# Designing a minibinder for Mediator subunit 31

The target is Mediator of RNA polymerase II transcription subunit 31 from Dothideomycetes.

Target sequence: MADNSSNQQSEPEVPVTQKPEPKYGSKDPSQGSTRFELELEFVQCLGNGWYLNHLAGQKLLEKPDFVRYIDYLQYWKQPEYACYLSYPGPSLKALELLQQEKFRQDILKPDVLESFVTQMANAGKE

Starting binder sequence: MNFDRLLRRLEERVKKSKNPFAKEIFSILKEMMKKGESGSFAERFKVALFGFLIYLLDEEERRQ

Predicted structure:
Amino acid sequence: MADNSSNQQSEPEVPVTQKPEPKYGSKDPSQGSTRFELELEFVQCLGNGWYLNHLAGQKLLEKPDFVRYIDYLQYWKQPEYACYLSYPGPSLKALELLQQEKFRQDILKPDVLESFVTQMANAGKE
Amino acid sequence: MNFDRLLRRLEERVKKSKNPFAKEIFSILKEMMKKGESGSFAERFKVALFGFLIYLLDEEERRQ
Repeated sequence: MADNSSNQQSEPEVPVTQKPEPKYGSKDPSQGSTRFELELEFVQCLGNGWYLNHLAGQKLLEKPDFVRYIDYLQYWKQPEYACYLSYPGPSLKALELLQQEKFRQDILKPDVLESFVTQMANAGKE
Repeated sequence: MNFDRLLRRLEERVKKSKNPFAKEIFSILKEMMKKGESGSFAERFKVALFGFLIYLLDEEERRQ
């Protein structure tokens, strides 16, 4: 019963100096799966046009480091990650559109916002 | 998600960070937590900022 952890060192844990590079999300025990969960919830919010409009109003979409973070989040389109998304169509389409500077600027415009909201509602029906 | 506990855990990493964007994001999160803002957008905005902050800190520490 107290043997939850692997006591067998059969995994290829190489004691080289190269740091393991985390592929996606953090598995830090002190944080649990916090990074993974935060990214998942954020990606799911991106399909909401009003939320995107809010991000744009906060000037986050114009910050280069935040744009880079959005680019990094495109890993959620891989099947092993997309399976966690409640609405993969809207979420992944939003990620794709956000790579375009014109879209990041245009989502502040009421007509673009309305069109996006309609597009996402239709995508979620499928 | 317990944002109060997460904020406290990240504070030490932010103090060591040389990235001004990470410190700025942390300051914004502290202010939001201090005001006690609630509601769907406030909660979702904190999610965005915490996720971004952790990303920035992880990237910086990987490069060091």

All structures and binding effects here come from computational prediction, not laboratory measurement.

## Mutant 1

Do R44I and Y55Q confer improved recognition of the target?

Prediction: No; recognition is essentially unaffected. In the binder's third helix, I44 keeps arginine's contacts with target C45 and Y51 and adds F42, but loses a backbone hydrogen bond to Y51. Binder Q55 retains tyrosine's partners, target Y69 and Y72, and adds R35. Gains and losses may cancel, and the starting design remains the parent sequence.

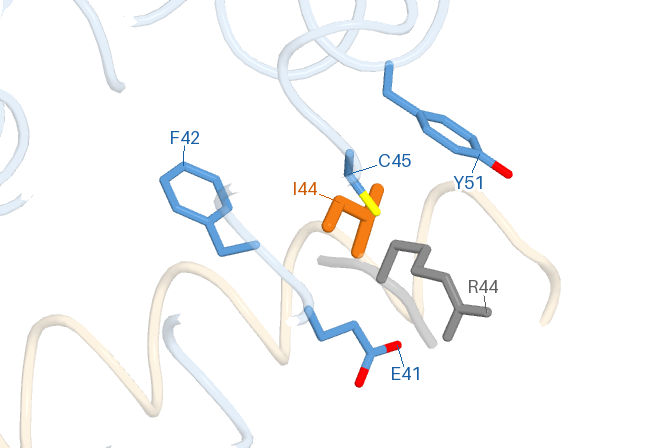
R44I near target E41, F42, C45 and Y51, with the old side chain gray, the new one orange and target residues blue. The close-ups each come from a single predicted structure, whose polar contacts are dashed; the text counts only contacts that most of the models share.

## Mutant 2

Do V47A and I54K reduce binding to the target?

Prediction: Yes, they reduce it. On the third helix, binder V47 lies against target L38, E41 and F42, whereas alanine reaches only E41. Binder I54 rests on target R35, but lysine only grazes it and brings a like charge nearby. Either change could weaken the nonpolar packing, and neither is kept.

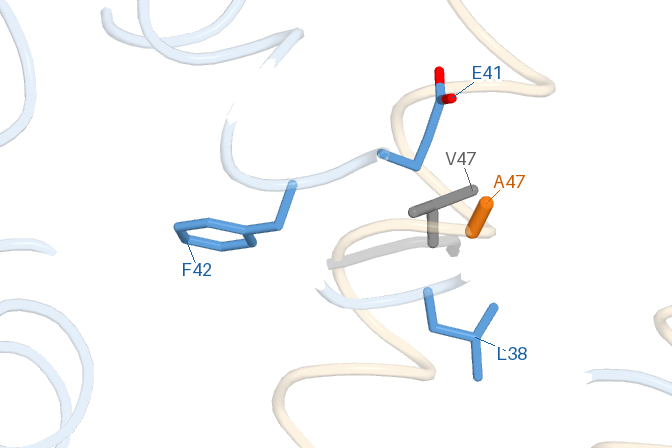
V47A with target L38, E41 and F42.

## Mutant 3

Is binding preserved, improved, or reduced following G51S and F52W?

Prediction: Greatly reduced. Binder G51, midway along the third helix, lightly brushes target L38 and Y69; serine presses on L38 and hydrogen-bonds to Y69. Binder W52 keeps phenylalanine's contacts with target D65, F66 and Y69 and extends to L60 and K63. The added contacts do not explain the drop, though crowding is possible. The parent sequence stays.

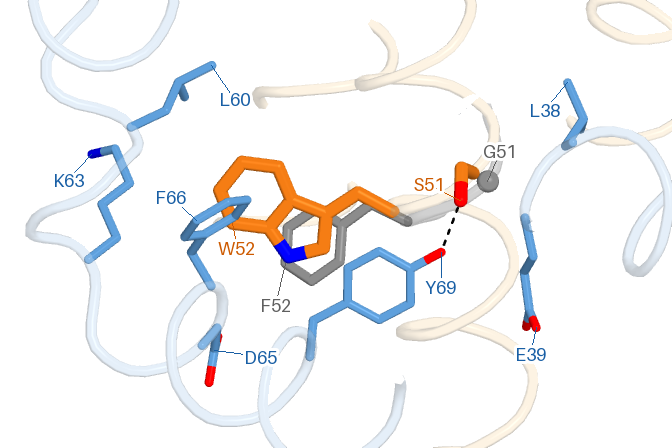
G51S and F52W among target L38, L60, K63, D65, F66 and Y69.

## Mutant 4

Do F3V, L6M and V47I confer improved recognition?

Prediction: No, recognition worsens. In the binder's first helix, F3V gives up a faint contact with target L38, and L6M loses T34. Binder I47 keeps target E41 but leaves L38 and F42. The combined loss of nonpolar contact may be responsible, and the changes are dropped.

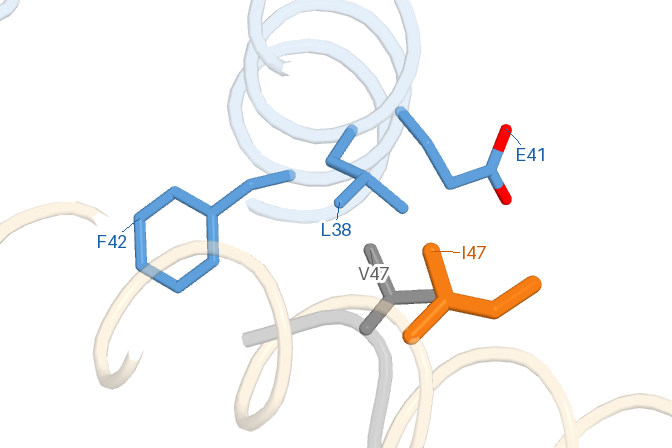
V47I beside target L38, E41 and F42.

## Mutant 5

Do M1V, F3I and F50Y reduce binding?

Prediction: Yes, they reduce it. Binder M1, in the terminal loop, rests on target L38, which binder F3 just reaches; their branched replacements make no lasting contact. On the third helix, Y50 meets target L38 as phenylalanine does, but binder V47 loses target F42. Poorer coverage of this hydrophobic patch is a plausible cause. The parent sequence is retained.

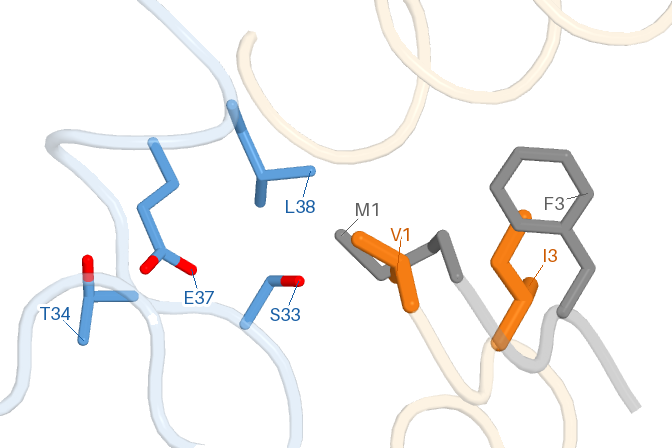
M1V and F3I near target T34, E37 and L38.

## Mutant 6

Is binding preserved, improved, or reduced following F41K, F50Q and L56M?

Prediction: Reduced. Early in the third helix, binder F41 sits against target W50, Y51 and H54, an aromatic cluster that flexible, charged lysine fails to engage. Binder Q50 and M56 keep their predecessors' contacts with target L38 and D65, respectively, while binder M1 and V47 lose L38 and F42. Removing the ring at position 41 is a likely contributor, though it is not tested alone. Nothing carries forward.

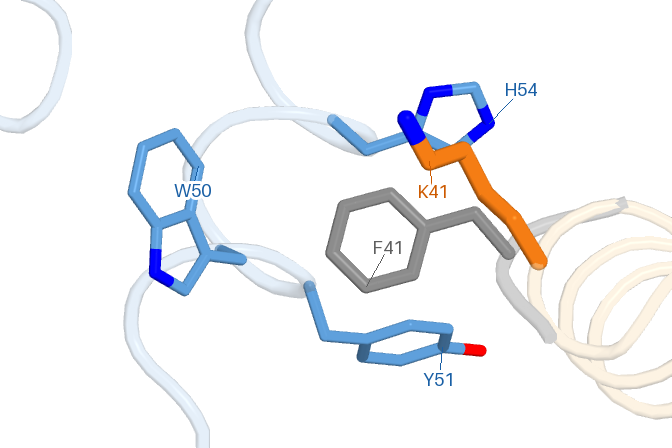
F41K facing target W50, Y51 and H54.

## Mutant 7

Do R9S, F45L and Y55F confer improved recognition?

Prediction: Yes, recognition improves. Binder F55 keeps target Y69 and Y72 and adds R35 and R68, while binder E59 gains a salt bridge to R68. Without its hydroxyl, the ring may settle more easily among these aromatic and long-chain neighbors. In the first helix, R9S trades a hydrogen bond to the backbone of target S30 for one to Q31. F45L shrinks a contact with target H54, L55, Q58 and L60 to Q58 alone. The credit cannot be divided, and all three changes enter the parent sequence.

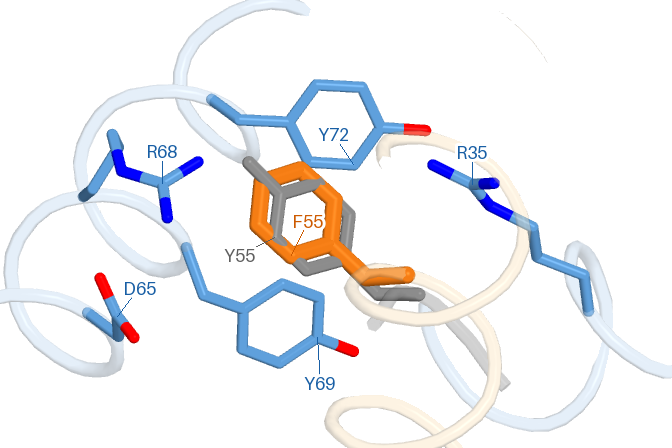
Y55F among target R35, R68, Y69 and Y72.

## Mutant 8

Do L6I and G51S reduce binding?

Prediction: Yes, they reduce it sharply. Binder I6 touches target T34 just as leucine does. Serine at binder position 51 again fills glycine's space against target L38 and Y69, hydrogen-bonding to Y69, while binder F55 loses target R35. A side chain here may disturb how the helix sits in this background. Both changes are discarded.

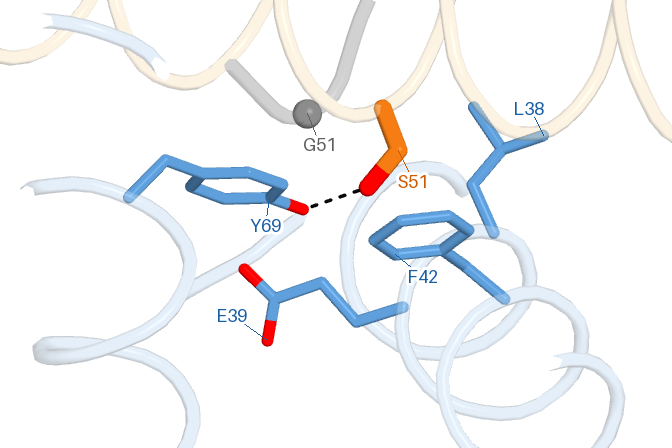
G51S near target L38, E39, F42 and Y69.

## Mutant 9

Is binding preserved, improved, or reduced following V47M and G51M?

Prediction: Greatly reduced. No reliable bound arrangement emerges, so the new contacts are unknown. In the parent sequence, binder V47 and G51 lie a helical turn apart, facing target L38, and two long methionines may not fit there. The parent sequence stands.

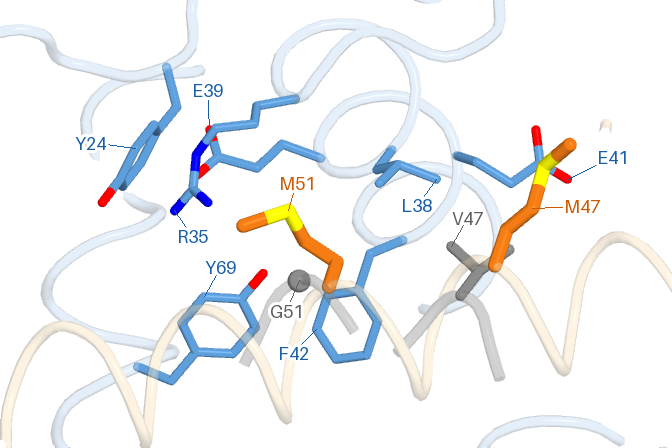
V47M and G51M, in an uncertain placement, with target L38, E41, F42 and Y69.

## Mutant 10

Do R44K, L45Q and G51S confer improved recognition?

Prediction: No; recognition is about the same. Binder K44 stays against target C45 and Y51 without arginine's backbone hydrogen bond. Binder Q45 exchanges leucine's contact with target Q58 for a hydrogen bond to Y51, and binder S51 again bonds to target Y69. Serine is thus tolerated in this combination, although the contacts do not show why. The parent sequence is unchanged.

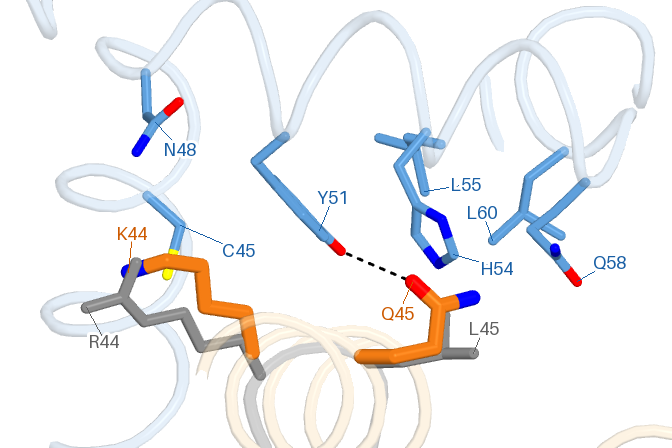
R44K and L45Q near target C45, Y51, H54 and Q58.

## Mutant 11

Do N2A, L45M and A48L reduce binding?

Prediction: Yes, they reduce it substantially. Binder position 2 stays off the interface, and M45 moves from target Q58 to H54 and L55. On the third helix, binder A48 touches target F42; leucine also reaches C45 and Y51. Meanwhile, binder V47 and L49 lose target F42 and L60, and binder R44 swaps its bond to target Y51 for a salt bridge with E41. The bulkier leucine may push its neighbors out of place. None of the changes is kept.

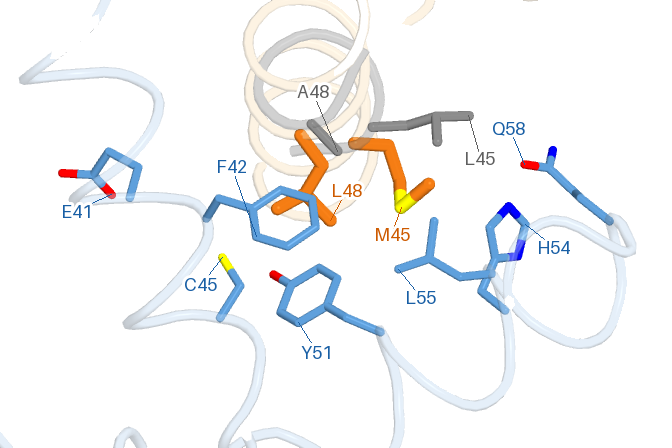
L45M and A48L among target F42, C45, Y51, H54 and L55.

## Mutant 12

Is binding preserved, improved, or reduced following N2T and V47M?

Prediction: Reduced. Neither asparagine nor threonine at binder position 2 holds on to the target, which points toward position 47. There, methionine retains target L38 and E41 but loses F42, suggesting that compact, branched valine fits better. The parent sequence stays.

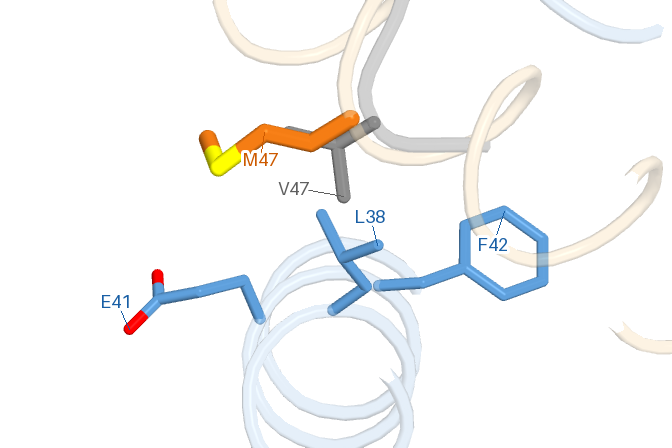
V47M against target L38, E41 and F42.

## Mutant 13

Do R44Y and L56F confer improved recognition?

Prediction: Yes, recognition improves. Binder Y44 keeps target C45 and Y51, adds F42, and replaces arginine's hydrogen bond to Y51 with one to the F42 backbone. Tyrosine plausibly suits this site by offering both a ring and a polar tip. Late in the third helix, F56 lies against target D65 as leucine does. Binder N19 gains a hydrogen bond to D65, and binder S40 meets target Y51. Both changes join the parent sequence, their separate effects unresolved.

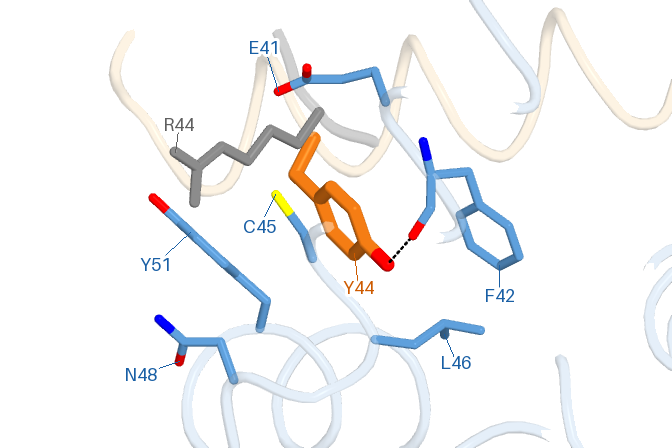
R44Y beside target F42, C45 and Y51.

## Mutant 14

Do F52Y and F56L reduce binding?

Prediction: Yes, they reduce it. Binder Y52 keeps target D65, F66 and Y69 and adds a hydrogen bond to the F66 backbone, while L56 still touches D65. However, binder N19 loses its bond to D65, and binder F21 leaves target K63 and D65. The new bond may not repay these losses or the cost of burying a hydroxyl. Neither change is adopted.

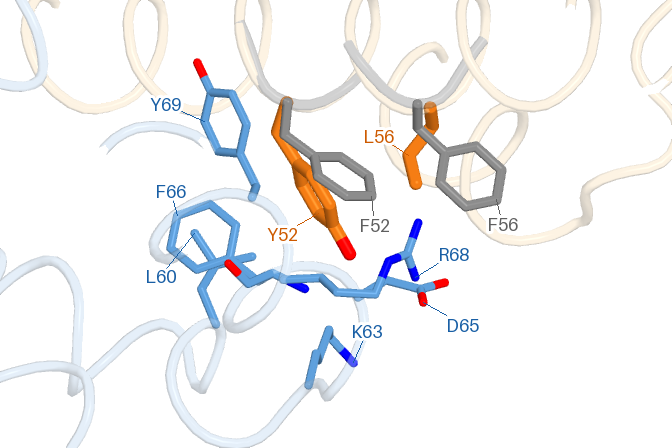
F52Y and F56L near target K63, D65, F66 and Y69.

## Mutant 15

Is binding preserved, improved, or reduced following F21V, F50L and E59F?

Prediction: Reduced. In the binder's second helix, F21 rests on target K63 and D65, whereas shorter valine only skims D65. Binder L50 keeps target L38, and F59 leans on R68, which glutamate hardly reaches in the current parent sequence. Binder N19 and F55 lose target D65 and R35, respectively. A looser hold around D65 may contribute, and the changes are dropped.

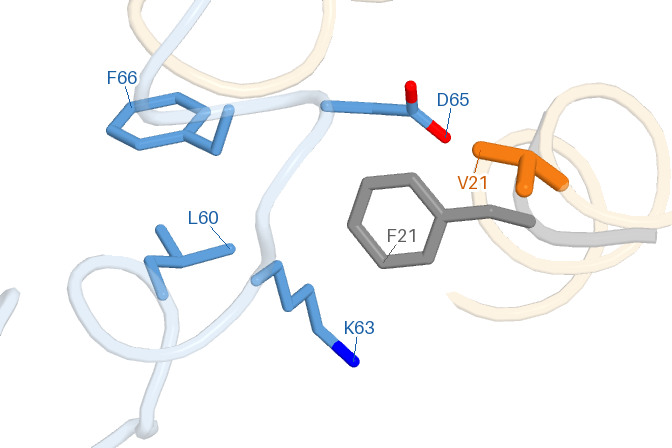
F21V with target L60, K63, D65 and F66.

## Mutant 16

Do L10A, F52I and F56L confer improved recognition?

Prediction: No; recognition is essentially unaffected. Binder position 10, in the first helix, has no stable target contact either way. Binder I52 keeps target Y69 and trades D65 and F66 for L60, while L56 maintains D65. New contacts from binder M1 and L6 to target E37 and L38 may compensate. Rings at binder positions 52 and 56 therefore appear dispensable in this combination. The parent sequence is retained.

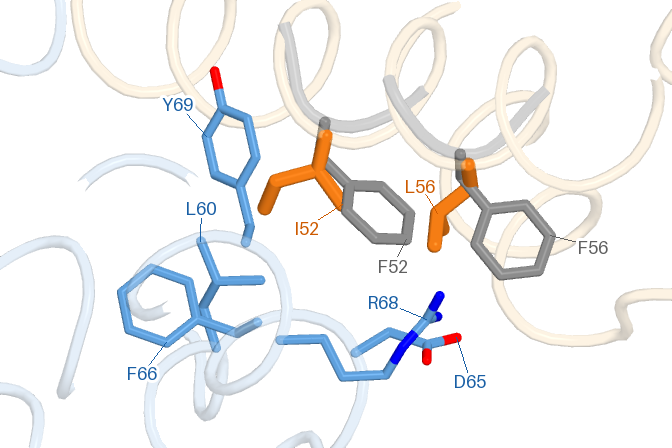
F52I and F56L among target L60, D65, F66 and Y69.

## Mutant 17

Do V47I and D58A reduce binding?

Prediction: No, binding holds. Unlike in mutant 4, binder I47 preserves valine's contacts with target L38, E41 and F42, suggesting that its fit depends on the surrounding residues. Near the end of the third helix, D58A removes a salt bridge to target R35, leaving only a glancing touch, so that charge pair seems nonessential. The parent sequence stays.

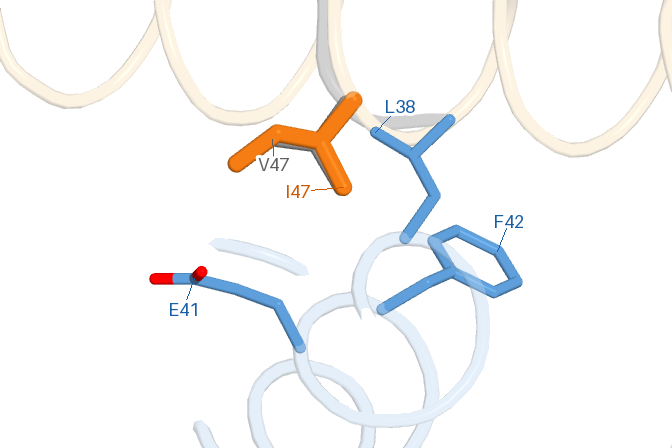
V47I next to target L38, E41 and F42.

## The resulting design

Mutant 13 is the best overall, carrying R9S, R44Y, F45L, Y55F and L56F. Its predicted binding is far better than the starting design's, and its interface is modelled with confidence.

Final binder sequence: MNFDRLLRSLEERVKKSKNPFAKEIFSILKEMMKKGESGSFAEYLKVALFGFLIFFLDEEERRQ

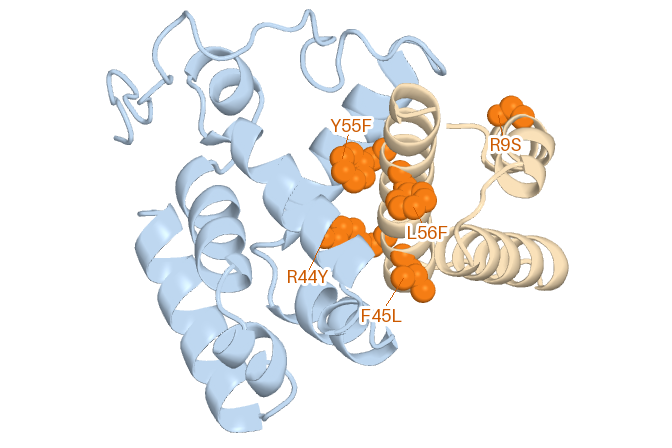
The final complex, with the target pale blue, the binder pale orange and side chains that differ from the start as orange spheres.

## What the target wants

The predictions favor a largely hydrophobic face on the binder's third helix, with small residues in the middle and rings on either side. Because changes come in groups, these preferences are inferences.

At one end, binder F41 meets the target's W50, Y51 and H54, and Y44 combines packing with a hydrogen bond to target F42. At the other, F55 lies against target R35, Y69 and Y72. Position 52 favors a purely nonpolar side chain, phenylalanine or isoleucine, by target Y69. Binder F21 and N19 support the contact around target D65, and M1 and F50 cover target L38.

In the middle, the predictions favor valine, or sometimes isoleucine, at binder position 47, reaching both target L38 and F42. Alanine at 48 and glycine at 51 are the safest choices, with serine at 51 tolerated in only one combination.

They argue against methionine or alanine at 47, bulk at 48 or 51, tryptophan or tyrosine at 52, and lysine at 41 or 54. An extra hydrogen bond or salt bridge does not by itself ensure better predicted binding, particularly when nearby packing is lost.